# A nanobody against a TfoX C-terminal domain-containing protein

Our target is a TfoX C-terminal domain-containing protein from Planctomycetota.

Target sequence: MLTWACVGESSMSSKIRMLRNIGPLSSRWLRDAGLIFVDQLRSLGPVAVYQLLQSKGYPVSRNLLWALAAGLQDRDWRELTLDEKSQLEKQLLE

Starting nanobody, numbered sequentially along the chain: QVQLVESGGGLVQAEGSLRLSCLVSGDINRFYVLGWYRQAPGKQREFVARIFPKDITNYADSVRGRFTISKDNSKKTLYLQMGSLQPEDTAVYYCRLRYGSTYWGQGTQVTVSS

Co-folded model of the target and the binder:
Amino acid sequence: MLTWACVGESSMSSKIRMLRNIGPLSSRWLRDAGLIFVDQLRSLGPVAVYQLLQSKGYPVSRNLLWALAAGLQDRDWRELTLDEKSQLEKQLLE
Amino acid sequence: QVQLVESGGGLVQAEGSLRLSCLVSGDINRFYVLGWYRQAPGKQREFVARIFPKDITNYADSVRGRFTISKDNSKKTLYLQMGSLQPEDTAVYYCRLRYGSTYWGQGTQVTVSS
């Protein structure tokens, strides 16, 4: 039943507005794109989420990509290593 | 579990059209990204088009206006409608799913003759 069909965005998962590194503006953009819960971000991954917001025309920067990736690991975005950032940049080009 | 099977490739003359299909099997919910990538001989695999939740789409500049990505949820099928084909579009086309992990199909060959 859960394939292709809409599943309710229940409170079974933490809300994105509570995620580390995510401020009110980014939270608003994510909600407008239909993303409310952290498990939705995990399912897409930080690169796909960044690309989604970019495709909707929001003025995203790489700091947002770092924020998403680090937030999903419960880390401050400034803690991402150069290697981690390089891997994220590589995924953007794919 | 999750499997992607491409079809619809073939030989087509320049300026022609072709529709690729990708059948998605397995248990997935609505929070995924489906897309098309292609790899020409001797080149790196490159992005062509992707479709996000709520049917938001994104295209490589080289195909914008010529290709259309879409899906049919009842048939669990992703499509790539390719128009105004040129020899430079010759490649193996791959279906890609991002859903927790990344899944790839085995590819379907598209050959555009001049």

Every structure and binding effect here is computed, not measured, so any of them may be mistaken.

## The CDR loops and the target's S43, L44 and E94

The starting nanobody is our template for round 1, where G26A/N58F is predicted to weaken binding greatly. In the template, G26 in CDR1 has no stable contact, and N58 in CDR2 only grazes the target's S55. The variant cannot be placed reliably on the target. Added bulk or lost glycine flexibility could matter, but such sparse contacts don't explain the result.

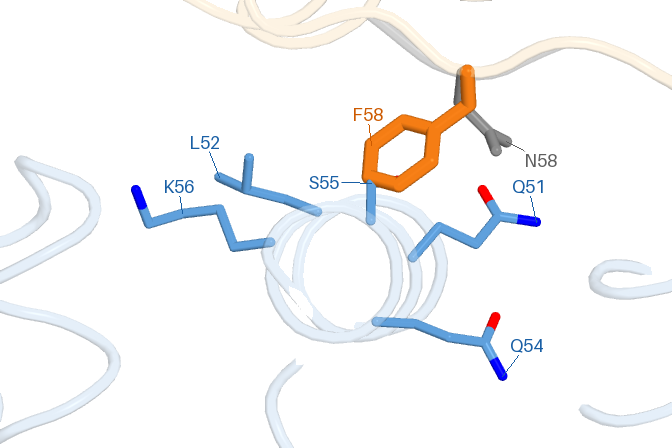
N58F laid onto the earlier pose near target Q51, S55 and K56, with the old side chain gray, the new one orange and target residues blue. Each close-up shows one of several predicted models, with close polar atoms joined by dashes; a bond that most other predictions lack is treated as absent in the text.

In round 2 we try R98M/G100A in CDR3, and the modelled interaction gets weaker. R98 lies against the target's L44 and hydrogen-bonds to its backbone. Methionine cannot donate that bond and rests on target A48 instead, while the binder's F52 loses its own contact with A48. A100 keeps glycine's backbone bond to target S43. The rearranged packing may be the cost, so we keep the template.

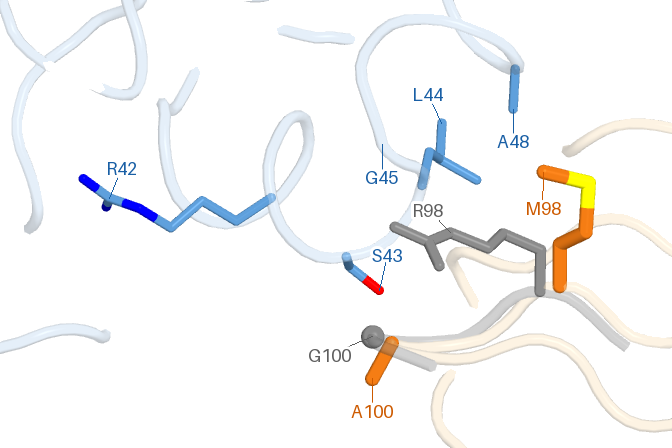
R98M/G100A beside target S43, L44 and A48.

Round 3, N29S/R50Y, is predicted to weaken binding sharply. The binder's N29 only brushes target S43, but R50 in CDR2 hydrogen-bonds to the backbone of target E94. The variant has no dependable pose. Tyrosine lacks arginine's flexible reach and positive charge, which makes it the likelier culprit of the two.

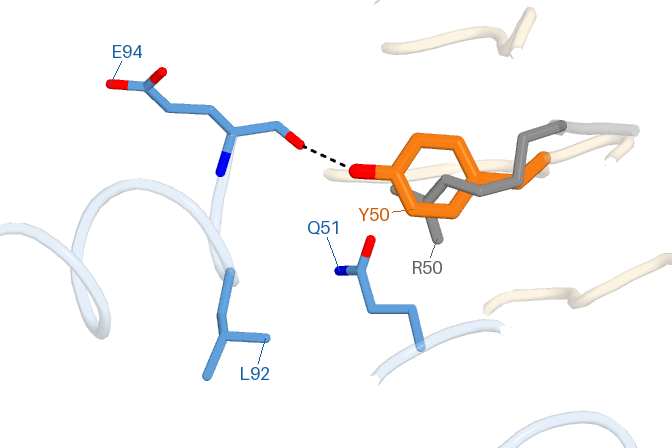
R50Y near target Q51, L92 and E94.

With D27L/N29D/G100D in round 4, the modelled interaction weakens. Neither new CDR1 residue holds a contact, and D100 loses the backbone bond to target S43. The binder's F31 gains packing on target L44, but its P53 and R98 lose theirs, and F52 comes off target A48. This suggests a loosened grip on the hydrophobic patch, though we can't single out one swap.

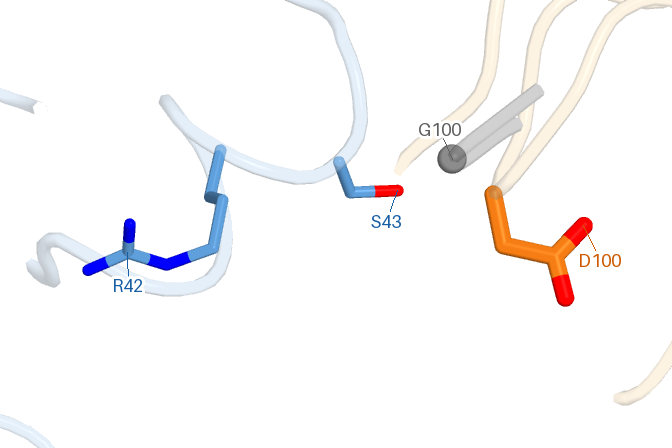
G100D beside target R42 and S43.

Round 5 brings R50H/Y99D, and predicted binding is far weaker. Histidine is shorter than the arginine that reaches target E94, and aspartate puts a charge where the binder's Y99 skims target S43. No reliable pose emerges. Suspicion falls on position 50 again, but again it does not change alone.

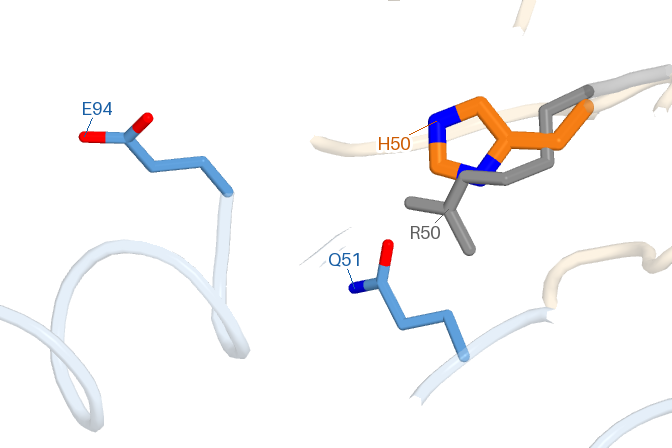
R50H laid onto the earlier pose near target Q51 and E94.

## CDR2, CDR3 and the target's helices

Round 6 is a single swap in CDR2, I56V, and it is predicted to strengthen binding. Both side chains pack against L52 and K56 on a target helix. Valine is branched and hydrophobic like isoleucine, but one carbon smaller. It may fit more comfortably, although the unchanged partners don't tell us why. This variant becomes the template.

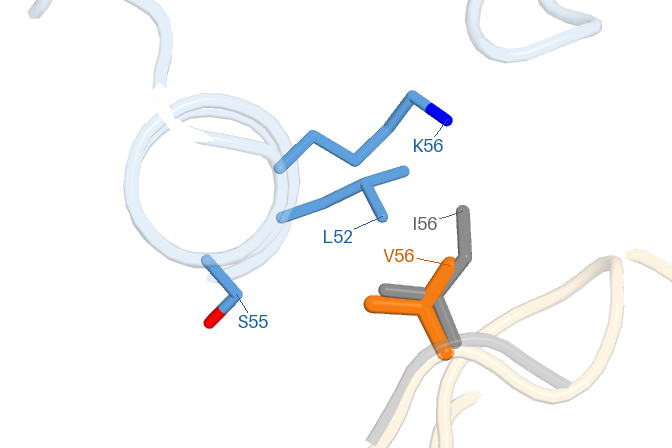
I56V against target L52, S55 and K56.

R98Q, in round 7, leaves the modelled interaction about the same. Glutamine gives up the hydrogen bond to the backbone of target L44 but still packs on that residue. We can infer that neither the bond nor arginine's charge is essential, and that covering L44 may matter more. The template keeps R98.

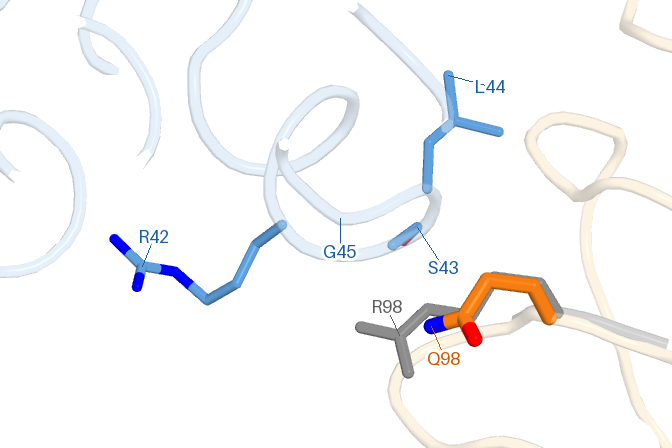
R98Q beside target S43, L44 and G45.

In round 8, P53D/N58L/Y99G makes the modelled interaction much weaker. The binder's P53 sits against target L44, and its Y99 now packs on target S43. D53 holds no contact, G99 hardly reaches S43, and the pose shifts.

New contacts do appear. The binder's L58 packs on target Q51 and its V33 on L44, while its N29 and R50 hydrogen-bond to target S43 and Q51, respectively. Meanwhile the binder's F31 leaves target L35, and R98 loses its bond. The gains evidently don't compensate, perhaps because a charged aspartate is a poor neighbour for leucine.

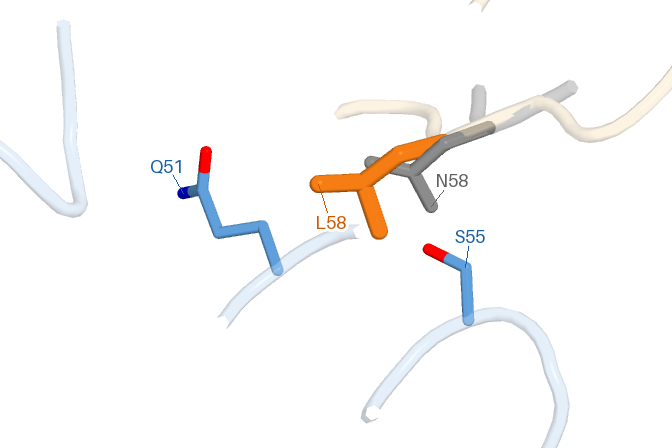
N58L near target Q51 and S55.

For round 9 we have F52Q/G100T, which is predicted to weaken binding severely. The ring of the binder's F52 lies across target A48, Q51 and L52, a surface that polar glutamine would cover poorly. Threonine adds a branched side chain where the binder's backbone meets target S43. Either could explain why the variant finds no convincing pose.

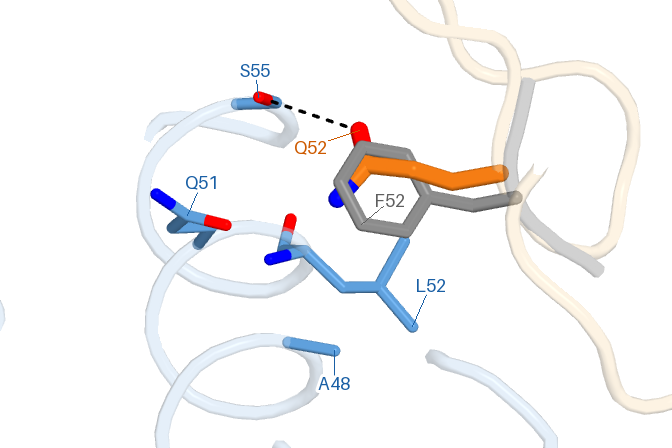
F52Q near target A48, Q51 and L52.

The modelled interaction gets weaker in round 10, with V56A/G100R. Valine packs on target L52 and K56, whereas alanine only grazes them and S55. R100 preserves the backbone bond to target S43, but the binder's F52 loses target A48. Alanine is plausibly too small, though the arginine may share responsibility. We stay with V56.

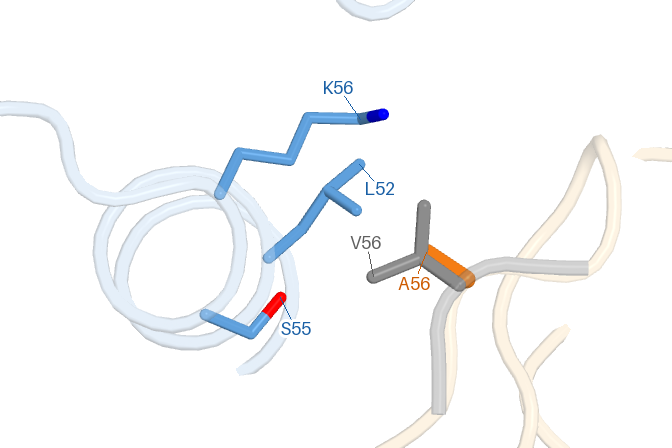
V56A beside target L52, S55 and K56.

Round 11 combines F52Y/R96K/Y99R, and predicted binding drops steeply. Tyrosine adds a hydroxyl to the ring that covers target A48, Q51 and L52. Lysine replaces an arginine that just reaches target E94, and arginine replaces the ring lying on target S43. With no trustworthy pose we can't separate these effects, but even conservative swaps cannot be assumed harmless.

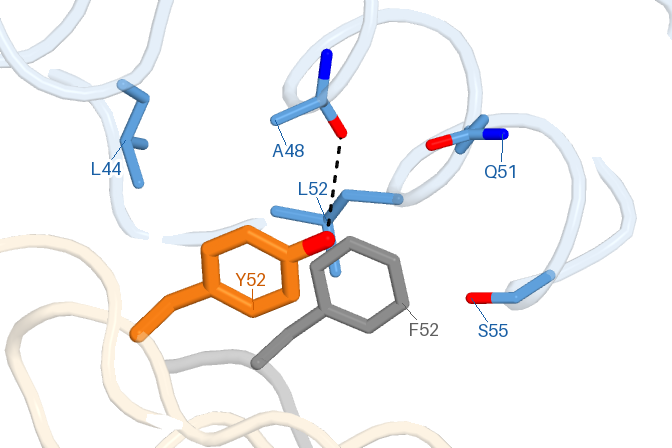
F52Y near target L44, A48, Q51 and L52.

## Around the target's D32 to S43

In round 12, F31Y/G100Y/S101Q makes the modelled interaction stronger. In CDR1, Y31 keeps phenylalanine's packing on target L35 and Q40 and its backbone bond to S43, and adds a hydrogen bond to Q40. In CDR3, Y100 keeps glycine's backbone bond, but also packs on target D39, R42 and S43 and hydrogen-bonds to D39. Position 101 has no stable contact before or after.

Tyrosine seems well suited to this polar stretch of helix, offering both a broad ring and a hydroxyl. The credit belongs to the combination, and all three swaps enter the template.

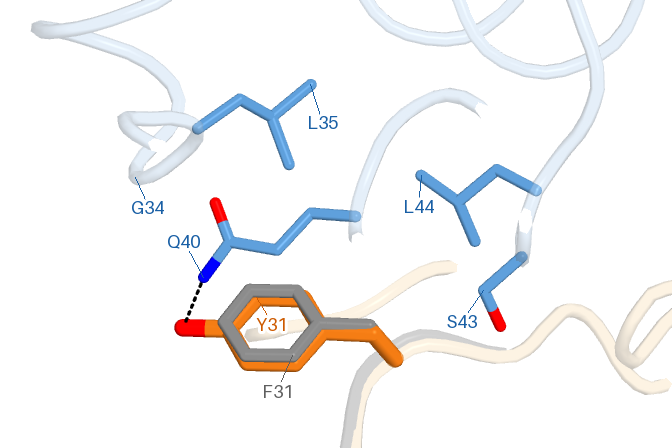
F31Y beside target L35, Q40 and S43.

Round 13, K54H/N58Q/Y100N, is predicted to weaken binding. The CDR2 swaps alter only glancing contacts: position 54 still brushes target A33 and G34, and position 58 still brushes S55. N100 retains the backbone bond to target S43 but loses tyrosine's packing and its bond to D39. That is the likeliest cause, and the template keeps Y100.

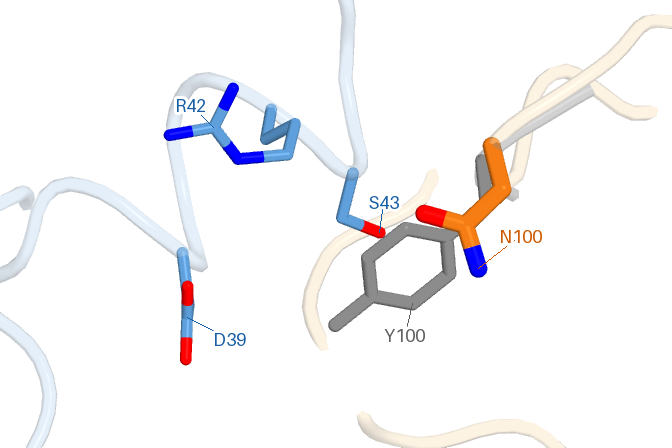
Y100N near target D39, R42 and S43.

With R30E/K54G in round 14, the modelled interaction strengthens. Position 30 in CDR1 has no stable contact either way, and glycine removes lysine's faint contact with target D32, A33 and G34. The contacts don't explain the gain. A lower positive charge or an easier turn in CDR2 might contribute. We carry both swaps into the template.

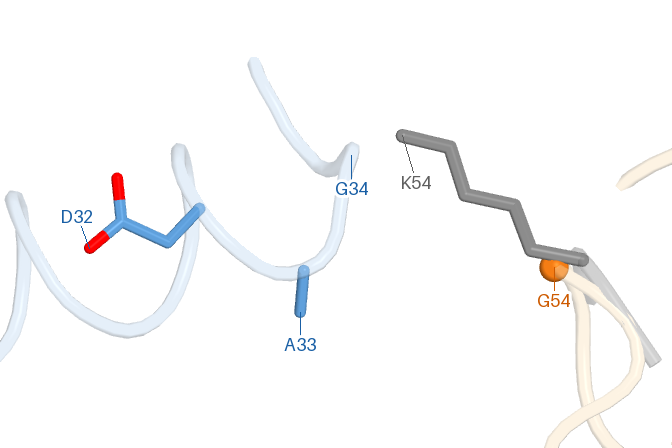
K54G near target D32, A33 and G34.

## Side chains facing the target's Q40, L44 and A48

F52R/Y100K, in round 15, is predicted to weaken binding drastically, and no reliable pose remains. The binder loses the ring on target A48, Q51 and L52, along with the ring on D39, R42 and S43. Flexible, charged chains probably replace that packing poorly, even with the target's acidic D39 near position 100.

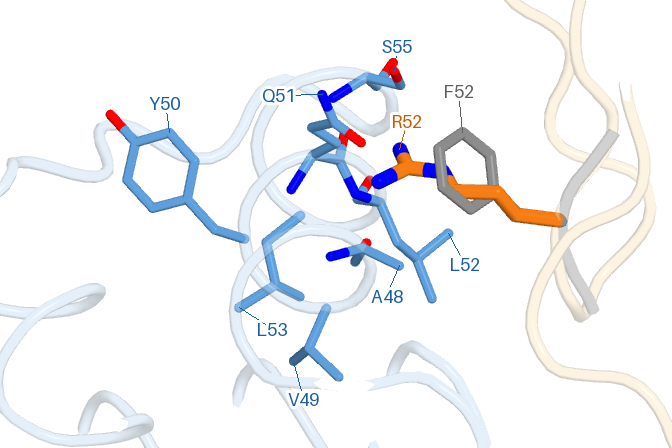
F52R laid onto the earlier pose near target A48, Q51 and L52.

Round 16 tries V33M/R50F/F52I, and the modelled interaction is much weaker. Methionine lengthens a side chain that lightly touches target L44 and A48, phenylalanine cannot make arginine's bond to target E94, and isoleucine replaces a flat ring with a branched chain. The variant has no settled pose, which suggests that hydrophobic character alone is not enough across these positions.

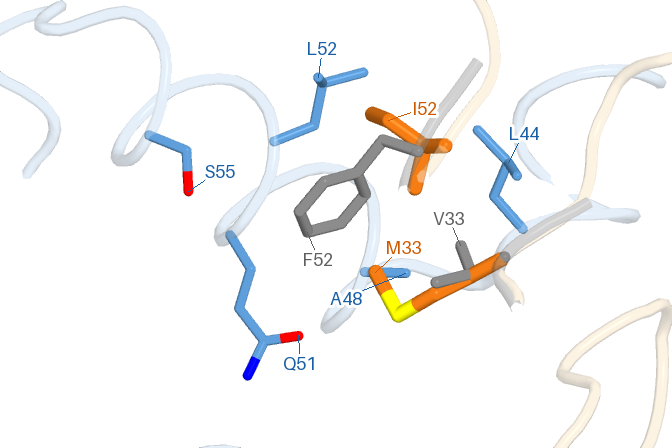
F52I and V33M laid onto the earlier pose near target L44, A48, Q51 and L52.

In round 17, Y31N/R98I leaves predicted binding essentially unchanged. N31 loses contact with target L35 but keeps the packing and hydrogen bond at Q40 and the backbone bond to S43. I98 still packs on target L44, without the bonds that arginine now makes to the backbones of S43 and L44. Both positions appear tolerant, although the swaps could offset each other. The template stands.

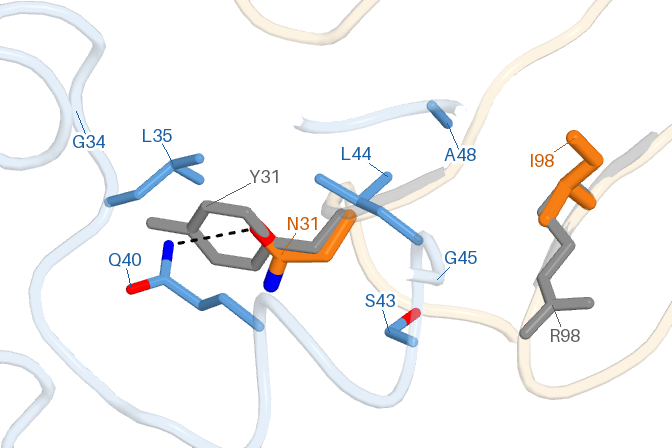
Y31N/R98I beside target L35, Q40, S43 and L44.

## What this target wants

The best design is the template from round 14, carrying R30E/F31Y/K54G/I56V/G100Y/S101Q. It has a confidently modelled interface and is predicted to bind far more strongly than the starting nanobody.

Its sequence: QVQLVESGGGLVQAEGSLRLSCLVSGDINEYYVLGWYRQAPGKQREFVARIFPGDVTNYADSVRGRFTISKDNSKKTLYLQMGSLQPEDTAVYYCRLRYYQTYWGQGTQVTVSS

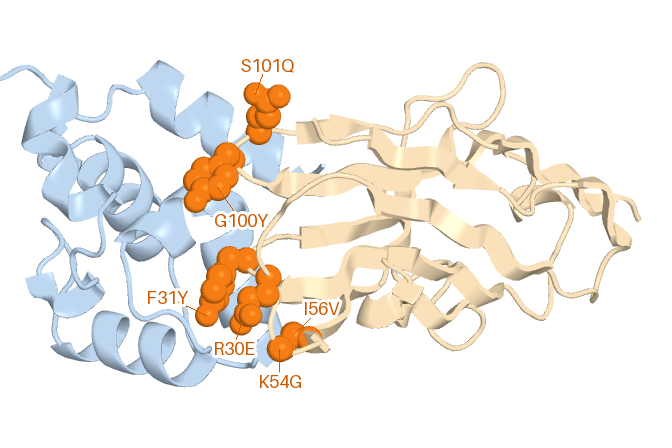
The whole final complex, with the target pale blue, the binder pale orange and side chains that differ from the start as orange spheres.

The predictions favor a close hydrophobic fit over the target's L44, A48 and L52, supplied by the binder's F52, P53 and V56. Valine at 56 does better than isoleucine in a direct comparison. Position 98 seems to need a side chain that stays on L44, as arginine, glutamine and isoleucine all do. At the target's E94, the preferred arrangement has the binder's R50 bonding to the backbone and its framework Y37 packing alongside.

Along the target's D39 to S43, the predictions favor side chains that both pack and hydrogen-bond: tyrosine at binder position 100, and tyrosine or possibly asparagine at 31. Both positions also bond through their backbones to target S43. The binder's E30 and G54 help as a pair, for reasons that remain unclear.

The predictions argue most strongly against replacing the binder's R50 or F52. Every variant that does so loses a reliable pose, although each carries other swaps too. With the same caveat, they disfavor aspartate at binder position 53 or 100, alanine at 56, and replacing Y99. Above all, they favor new contacts that leave the existing packing in place.